# A nanobody loop against the sheet of a ubiquitin-like domain

A β-sheet face that mixes hydrophobic side chains with lysines and a histidine poses a double problem: a binder has to cover the nonpolar surface while giving the polar groups partners worth trading water for. The target here is a ubiquitin-like domain-containing protein from a tetrapod, and the binder is a nanobody. Every structure and every change in binding comes from a computer model's assessment of predicted interfaces, not from measurement.

Target sequence: MEVVEVVELSGAETRPQIRVTVKTPKDKEEIVICNRASVKEFKEEISRRVKVQQDQLVLIFAGKILKDGDTLNQHGIKAGLTVHLVIKTPQKAQDPMATPTSPPSPPDSASAPSTTPASPAAPAQS

Starting nanobody: EVQLVESGGGLVQAGGFLRLSCELRGSGFRALSVAWFRQAPGKEREFVAGMNRKTEYAEFVKGRFTISRDNAKSTVYLQMSSLKPEDTAIYFCARSDYYIPPDDPDYFVYWGRGTQVTVSS

A model of the two together, with the target as the first chain:
């Protein structure tokens, strides 16, 4: 059980913070965050700590995937509880159809993304 | 909506066999991780077998159970053999649309209602 107390004496302002354990498949991290934070803000802090973009983070608590627009308080996330983290594989670069735009050696032929057909069943390397 | 429906449980004598099935229903079916868990009365739910990129079994299985899946039928199976009275429990299937460690139930969002397996001496 991971019980973490709130650090209150850090300042005169009353911004209660909670320490929440974030468990990944490899590891766990303790994140201190305001108890009224949104899930988006929580993901921002996790992203900084684990150095992964927010869009790769999926948070699971109490059998539910947390949505960015929700708050920690809304889900009952309090000090000492554990939230599970899944880190997704980046998807952007793996668009199935896309030829990478990277080195465009741009001048790829046709410069314009034009009309190269949309239904390329061709296995051809494009 | 995502739904998991287990079947195949029942009463069987020790040493017997059962095959549990878990039908994975719902739009957006992408079960990248699936697992079977079990729960005996008064005990916590425990991992039995799971699949993500590879197959994993709890140590107590010791080769007696095999997890498999048939994607054309959207069904996951647990083939159980050499059943013992201590295998008596409600068996639940679980799925995730992500690759997760299948032995940690807290990573799973979607669960079936369970099917009872009772093994008599």
């Amino acid at each position: 059980m991971e019980v973490v107390e709130v650090v209150e004496l850090s300042g005169a302002e009353t911004r209660p913070q909670i320490r929440v354990t974030v468990k990944t498949p490899k590891d766990k991290e303790e994140i201190v965050i305001c108890n009224r934070a949104s899930v988006k803000e929580f993901k921002e802090e996790i992203s900084r700590r684990v150095k992964v973009q927010q869009d790769q983070l999926v948070l699971i608590f109490a059998g539910k995937i947390l949505k960015d627009g929700d708050t920690l308080n809304q889900h009952g996330i309090k000090a000492g509880l554990t939230v599970h983290l899944v880190i997704k594989t980046p998807q952007k670069a793996q668009d199935p159809m896309a030829t990478p735009t990277s080195p465009p050696s741009p001048p790829d032929s046709a410069s314009a993304p034009s009309t190269t057909p949309a239904s390329p069943a061709a296995p051809a390397q494009s | 909506e995502v739904q998991l429906v287990e079947s195949g449980g029942g009463l069987v004598q020790a040493g017997g066999f059962l095959r549990l099935s878990c039908e994975l229903r719902g739009s957006g079916f992408r079960a990248l991780s699936v697992a079977w868990f079990r729960q005996a009365p008064g005990k916590e739910r425990e991992f039995v077998a799971g699949m993500n990129r590879k197959t994993e079994y709890a140590e107590f299985v010791k080769g007696r159970f095999t997890i498999s899946r048939d994607n054309a039928k959207s069904t996951v199976y647990l083939q159980m053999s050499s059943l013992k009275p201590e295998d008596t429990a409600i068996y639940f299937c679980a799925r995730s649309d992500y690759y997760i460690p299948p032995d940690d139930p807290d990573y799973f969002v979607y669960w079936g209602r369970g099917t009872q397996v009772t093994v008599s001496s």

Residues are numbered sequentially along each chain, not by an antibody scheme.

The starting design reaches the target through CDR3. Its Tyr98 lies against the target's Val58, Val86 and Lys88, its Ile100 against Val86, and its Pro101 against Pro25. The nanobody's Asp104 forms a salt bridge with the target's Lys23 and a hydrogen bond with His84, which Asp106 also touches. Its Tyr107 hydrogen-bonds to the backbone of the target's Lys23 and Thr24 while resting on Pro25, His84 and Val86. Its Val109 covers the target's Ile60, Gly63 and Ile65.

All mutations are in the nanobody, and each mutant is built from, and compared with, the best design so far.

## The contact face of CDR3

Changing isoleucine 100 to leucine and aspartate 104 to tryptophan gives a poorer predicted binder. The model cannot place this mutant with confidence, so only the old contacts offer clues. Leucine keeps the hydrocarbon character that Ile100 presents to the target's Val86, whereas tryptophan is bulky and has no charge to offer Lys23. The lost salt bridge is the likelier cause, though the two mutations are not separated.

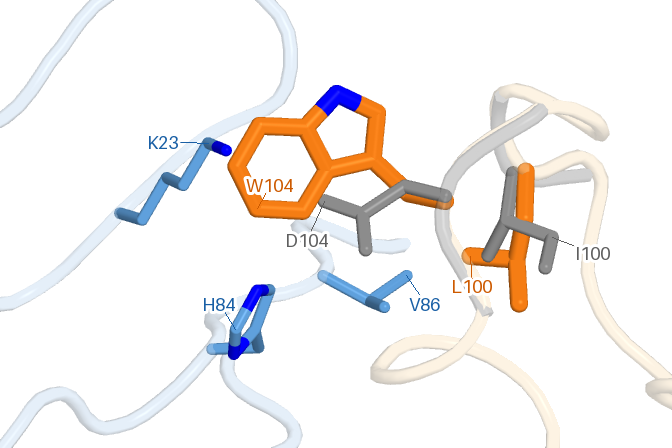
Isoleucine 100 to leucine and aspartate 104 to tryptophan, overlaid on the earlier pose, with old side chains in gray, new ones in orange and the target's Lys23, His84 and Val86 in blue. Dashes in these pictures mark polar contacts in a single prediction; the text follows the consensus of the predictions, so the two can differ.

Aspartate 106 to histidine, together with tyrosine 107 to threonine, is predicted to impair binding. Again no reliable pose emerges. Threonine has a hydroxyl, but is probably too short to reach the target's backbone as Tyr107 does, and it has no ring to cover Pro25 and Val86. Putting a histidine next to the target's His84 may add to the cost.

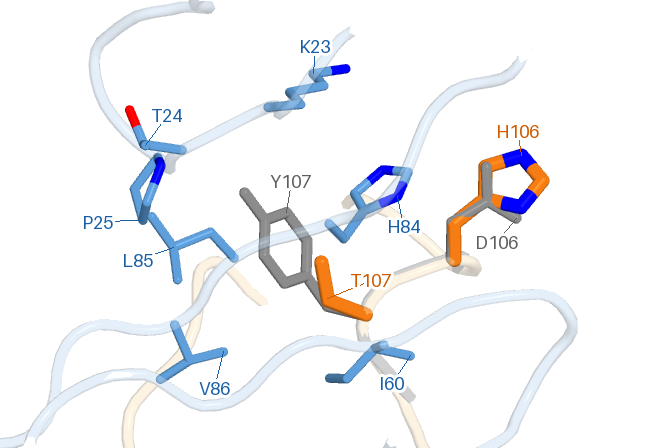
Aspartate 106 to histidine and tyrosine 107 to threonine, overlaid on the earlier pose near the target's Lys23, Thr24, Pro25, His84 and Val86.

With aspartate 104 to glutamate and tyrosine 107 to arginine, the nanobody is a poorer predicted binder. Its placement is uncertain. Glutamate preserves the negative charge at 104, but arginine replaces an aromatic ring with a flexible cation close to the target's Lys23, which plausibly costs packing and adds repulsion.

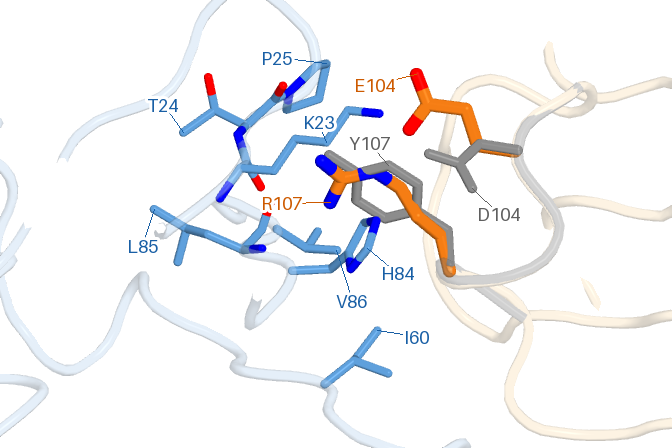
Aspartate 104 to glutamate and tyrosine 107 to arginine, overlaid on the earlier pose near the target's Lys23, Thr24, Pro25, His84 and Val86.

On its own, valine 109 to aspartate is predicted to impair binding. The model finds no convincing arrangement for the complex. Val109 sits on the nonpolar patch formed by the target's Ile60, Gly63 and Ile65, where a carboxylate would presumably have to shed water and get little in return.

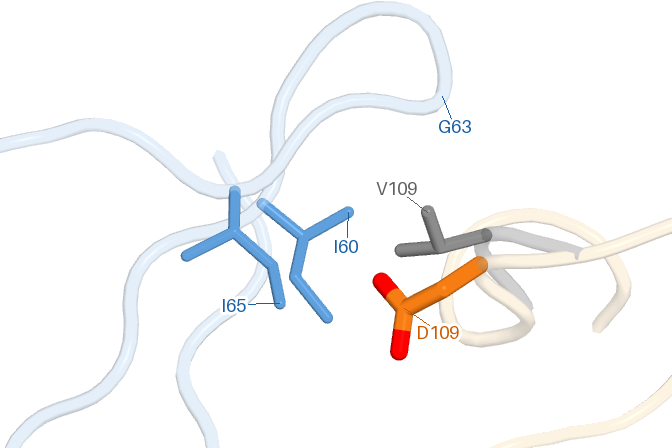
Valine 109 to aspartate, overlaid on the earlier pose beside the target's Ile60, Gly63 and Ile65.

The mutant combining aspartate 106 to glutamine with valine 109 to histidine is a poorer predicted binder. It too lacks a dependable pose. Histidine is larger and more polar than valine, so it may suit the target's isoleucines badly, although the longer side chain at 106, beside the target's His84, could share the blame. The starting design remains the best design so far.

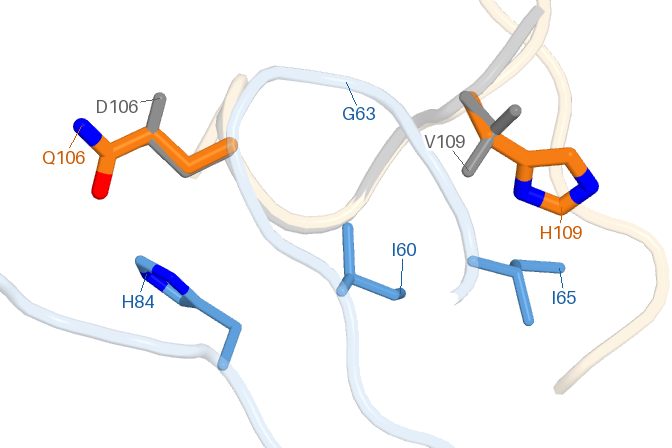
Aspartate 106 to glutamine and valine 109 to histidine, overlaid on the earlier pose with the target's Ile60, Gly63, Ile65 and His84.

## CDR1 and the two flanks of CDR3

Phenylalanine 29 to arginine, paired with aspartate 106 to glycine, is predicted to improve binding greatly. Position 29, in CDR1, has no consistent contact with the target as either residue. Where Asp106 pressed against the target's His84, Gly106 only grazes His84 and Ile60, and the nanobody shifts a little. Removing the side chain may relieve crowding or let the loop adopt a backbone shape that favors glycine, but an indirect contribution from Arg29 cannot be excluded. Both mutations are carried forward.

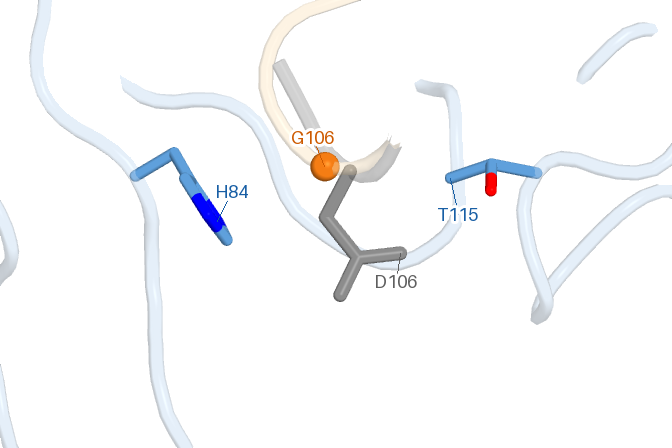
Aspartate 106 to glycine, with the earlier binder overlaid on the new pose and the target's His84 and Thr115 drawn.

Tyrosine 99 to lysine makes a better predicted binder. Neither side chain at this CDR3 position holds a steady contact with the target, so the contacts do not explain the gain. The nanobody does take a different pose, which suggests an effect on how the loop is presented. Lys99 joins the best design so far.

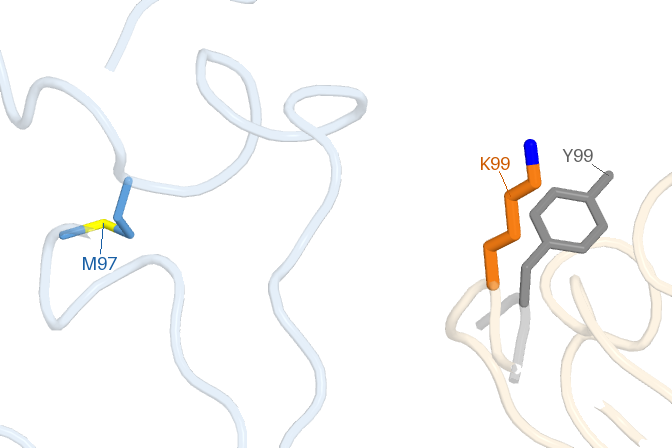
Tyrosine 99 to lysine, shown with the target's Met97.

A much poorer predicted binder results from tyrosine 98 to leucine and aspartate 104 to glutamate. Leu98 still meets the target's Val58 and Val86 but no longer reaches Lys88. Glu104 keeps the salt bridge to the target's Lys23 and loses the hydrogen bond to His84. Each substitution thus preserves the general chemistry while dropping a more specific contact, and either loss, or both, could account for the result.

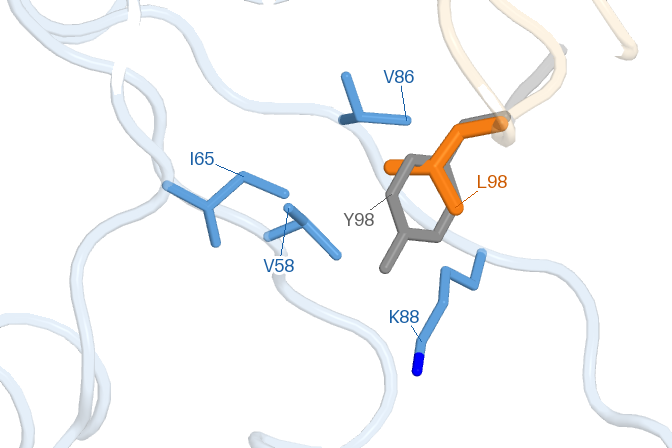
Tyrosine 98 to leucine, shown with the target's Val58, Ile65, Val86 and Lys88.

## CDR2 and the interior and margins of CDR3

Glutamate 56 to leucine leaves predicted binding essentially unchanged. The pose moves somewhat, but this CDR2 position makes no lasting contact with the target before or after, so the new hydrophobic side chain apparently has nothing there to cover. The best design so far keeps Glu56.

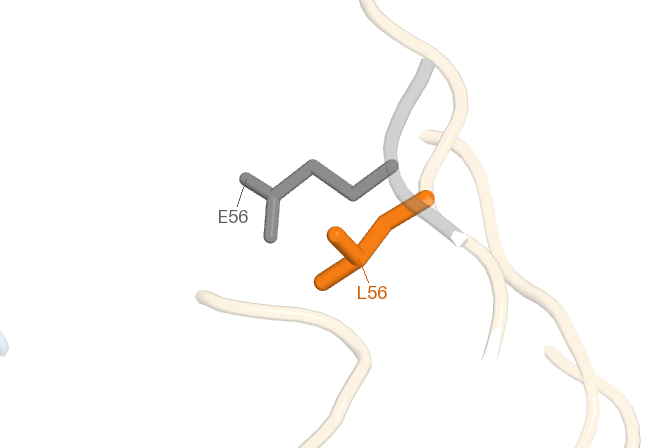
Glutamate 56 to leucine, with no target residue near enough to draw.

Mutating isoleucine 100 to methionine and proline 101 to threonine is predicted to impair binding. In a shifted pose, Met100 leans more fully on the target's Val86, which Ile100 by now only brushes, while Thr101 nearly loses the contact that Pro101 has with Pro25. Closer packing at 100 does not secure a net gain, perhaps because proline both stiffens the loop and presents a nonpolar ring to the target.

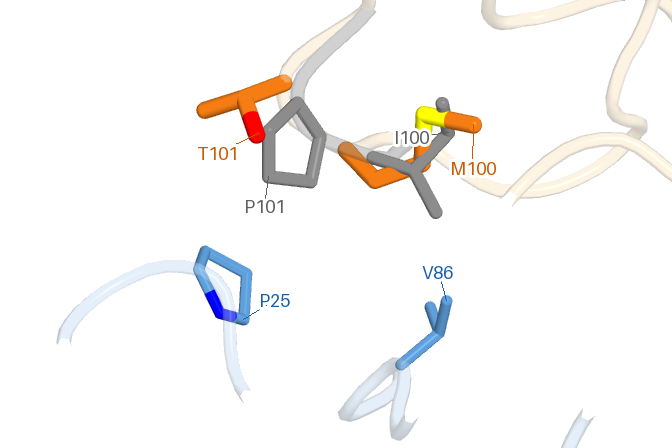
Isoleucine 100 to methionine and proline 101 to threonine, with the earlier binder overlaid on the new pose and the target's Pro25 and Val86 drawn.

Lysine 99 to tyrosine, along with phenylalanine 108 to tyrosine, yields a far poorer predicted binder. The pose shifts, the restored Tyr99 makes slight contact with the target's Val86, and position 108 skims Gly63 with either ring. These light contacts explain little. The result agrees with the earlier preference for lysine at 99, but the added hydroxyl at 108 may also matter.

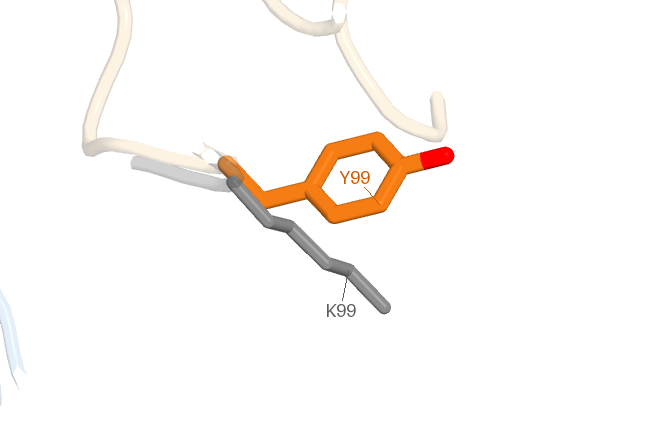
Lysine 99 to tyrosine, with no target residue close enough to appear.

Aspartate 97 to glutamate with aspartate 104 to proline is predicted to impair binding severely. No trustworthy pose is found. The nanobody's Asp97 has no regular partner on the target, whereas proline at 104 removes the carboxylate that engages Lys23 and His84 and also restricts the backbone. That makes position 104 the stronger suspect, without clearing 97.

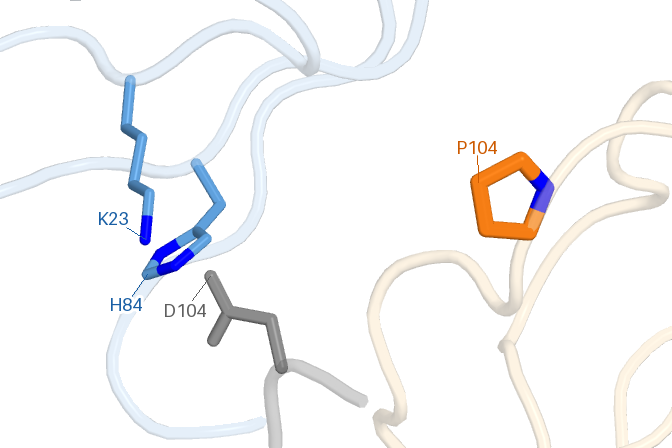
Aspartate 104 to proline, overlaid on the earlier pose beside the target's Lys23 and His84.

Phenylalanine 108 to leucine, alone, gives a poorer predicted binder. Both residues make only glancing contact with the target's Gly63, so direct packing does not account for the difference. Since the pose shifts, the phenyl ring may help support the loop that positions its neighbors Tyr107 and Val109.

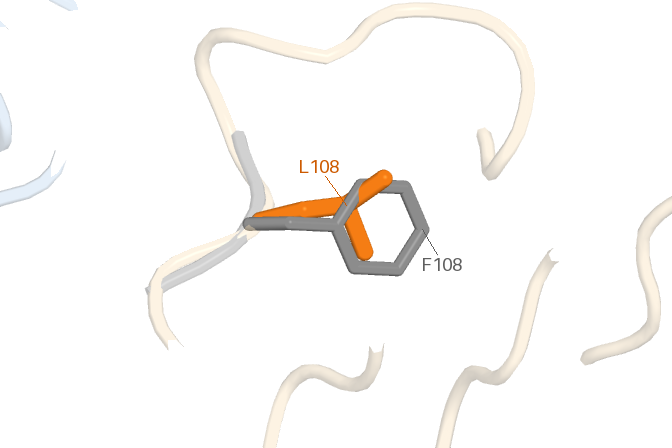
Phenylalanine 108 to leucine, with the earlier binder overlaid on the new pose and no target residue within drawing range.

Together, glutamate 56 to leucine and proline 105 to glutamate are predicted to improve binding. The nanobody adopts a different pose, yet neither position contacts the target consistently, before or after. Because Leu56 alone made no real difference, the gain probably comes from Glu105 or from the pairing. Replacing proline could free the backbone next to Asp104, and the added negative charge could suit a site bearing lysines, but both ideas are conjecture. Both mutations enter the best design so far.

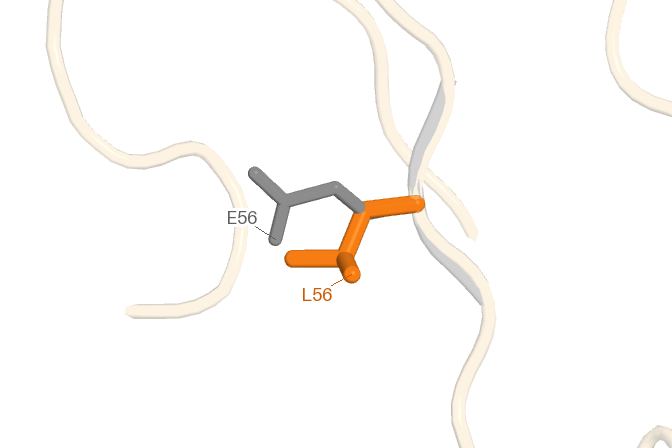
Glutamate 56 to leucine, with the earlier binder overlaid on the new pose and no target residue nearby to show.

## CDR3 opposite the target's Lys23 and His84

Glycine 106 to serine makes a much poorer predicted binder. Ser106 rests against the target's His84, where glycine only grazes His84 and Ile60, and the pose changes. That so small a side chain costs so much suggests that this position needs either empty space or glycine's backbone freedom. It also supports a role for Gly106 in the earlier gain alongside Arg29.

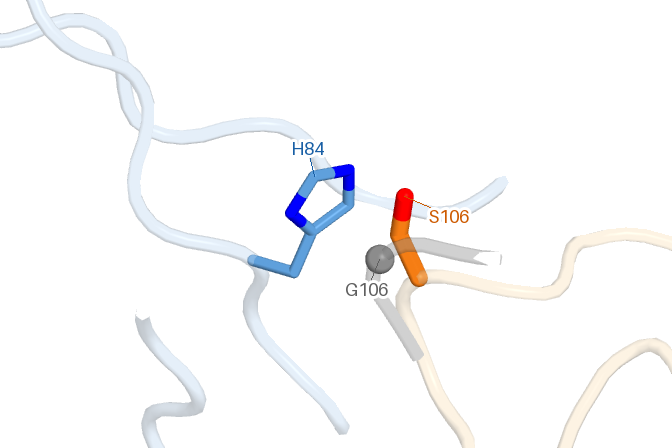
Glycine 106 to serine, shown with the target's His84.

Replacing one residue, tyrosine 107 to lysine, is predicted to impair binding sharply. The model cannot settle on a pose. Lysine has the length to reach toward the target's backbone, but it lacks the flat ring that lies on Pro25, His84 and Val86, and it would bring positive charge near Lys23.

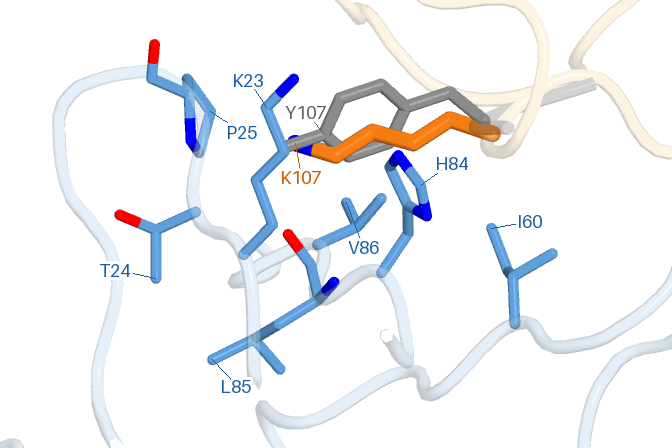
Tyrosine 107 to lysine, overlaid on the earlier pose near the target's Lys23, Thr24, Pro25, His84 and Val86.

The combination of aspartate 104 to glutamate and glycine 106 to glutamine is a far poorer predicted binder. In a shifted pose, Glu104 again holds the target's Lys23 but gives up the hydrogen bond to His84, while Gln106 presses against that histidine. Both changes echo earlier unfavorable mutants, and their shares cannot be told apart.

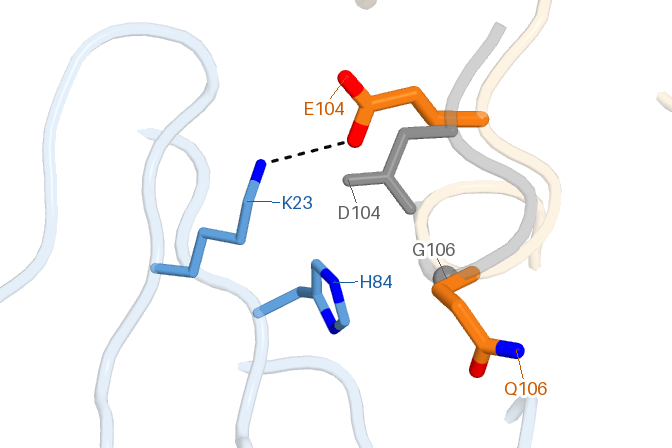
Aspartate 104 to glutamate and glycine 106 to glutamine, shown with the target's Lys23 and His84.

Tyrosine 107 to glutamine is predicted to impair binding by a wide margin. The complex again has no well-defined pose. Glutamine is neutral and can form hydrogen bonds, so charge repulsion cannot be the whole explanation at this position. Threonine, arginine, lysine and glutamine all lack what tyrosine seems to supply: a rigid ring that covers nonpolar surface while holding a hydroxyl within reach of the target's backbone.

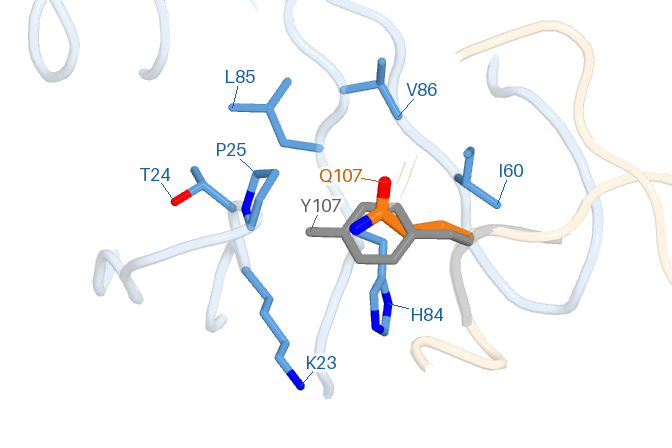
Tyrosine 107 to glutamine, overlaid on the earlier pose near the target's Lys23, Thr24, Pro25, His84 and Val86.

## The resulting interface

The best design overall carries phenylalanine 29 to arginine, glutamate 56 to leucine, tyrosine 99 to lysine, proline 105 to glutamate and aspartate 106 to glycine. It is a far better predicted binder than the starting nanobody, and its interface is modelled with confidence.

Final nanobody: EVQLVESGGGLVQAGGFLRLSCELRGSGRRALSVAWFRQAPGKEREFVAGMNRKTLYAEFVKGRFTISRDNAKSTVYLQMSSLKPEDTAIYFCARSDYKIPPDDEGYFVYWGRGTQVTVSS

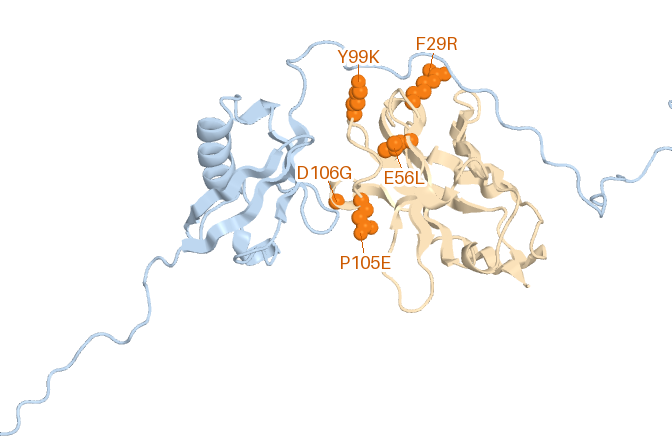
The whole final complex, with the target in pale blue, the nanobody in pale orange and the side chains that differ from the start as orange spheres.

The predictions favor keeping the CDR3 residues that carry the interface. They call for tyrosine at 107, to join ring packing with hydrogen bonds to the backbone of the target's Lys23 and Thr24, and for a compact hydrophobic residue such as valine at 109, over Ile60 and Ile65. They also lean toward aspartate at 104 to engage both Lys23 and His84, tyrosine at 98 to span Val58, Val86 and Lys88, and proline at 101 against Pro25, although those three positions are only ever changed in double mutants.

Around this core, the predictions favor glycine at 106, lysine at 99, phenylalanine at 108 and, at least alongside Leu56, glutamate at 105. They disfavor a side chain at 106, a nonaromatic polar residue at 107 and a negative charge at 109. The predicted gains come from positions that touch the target lightly or not at all in the final design, which suggests that this site rewards better presentation of an existing contact face more than added contact.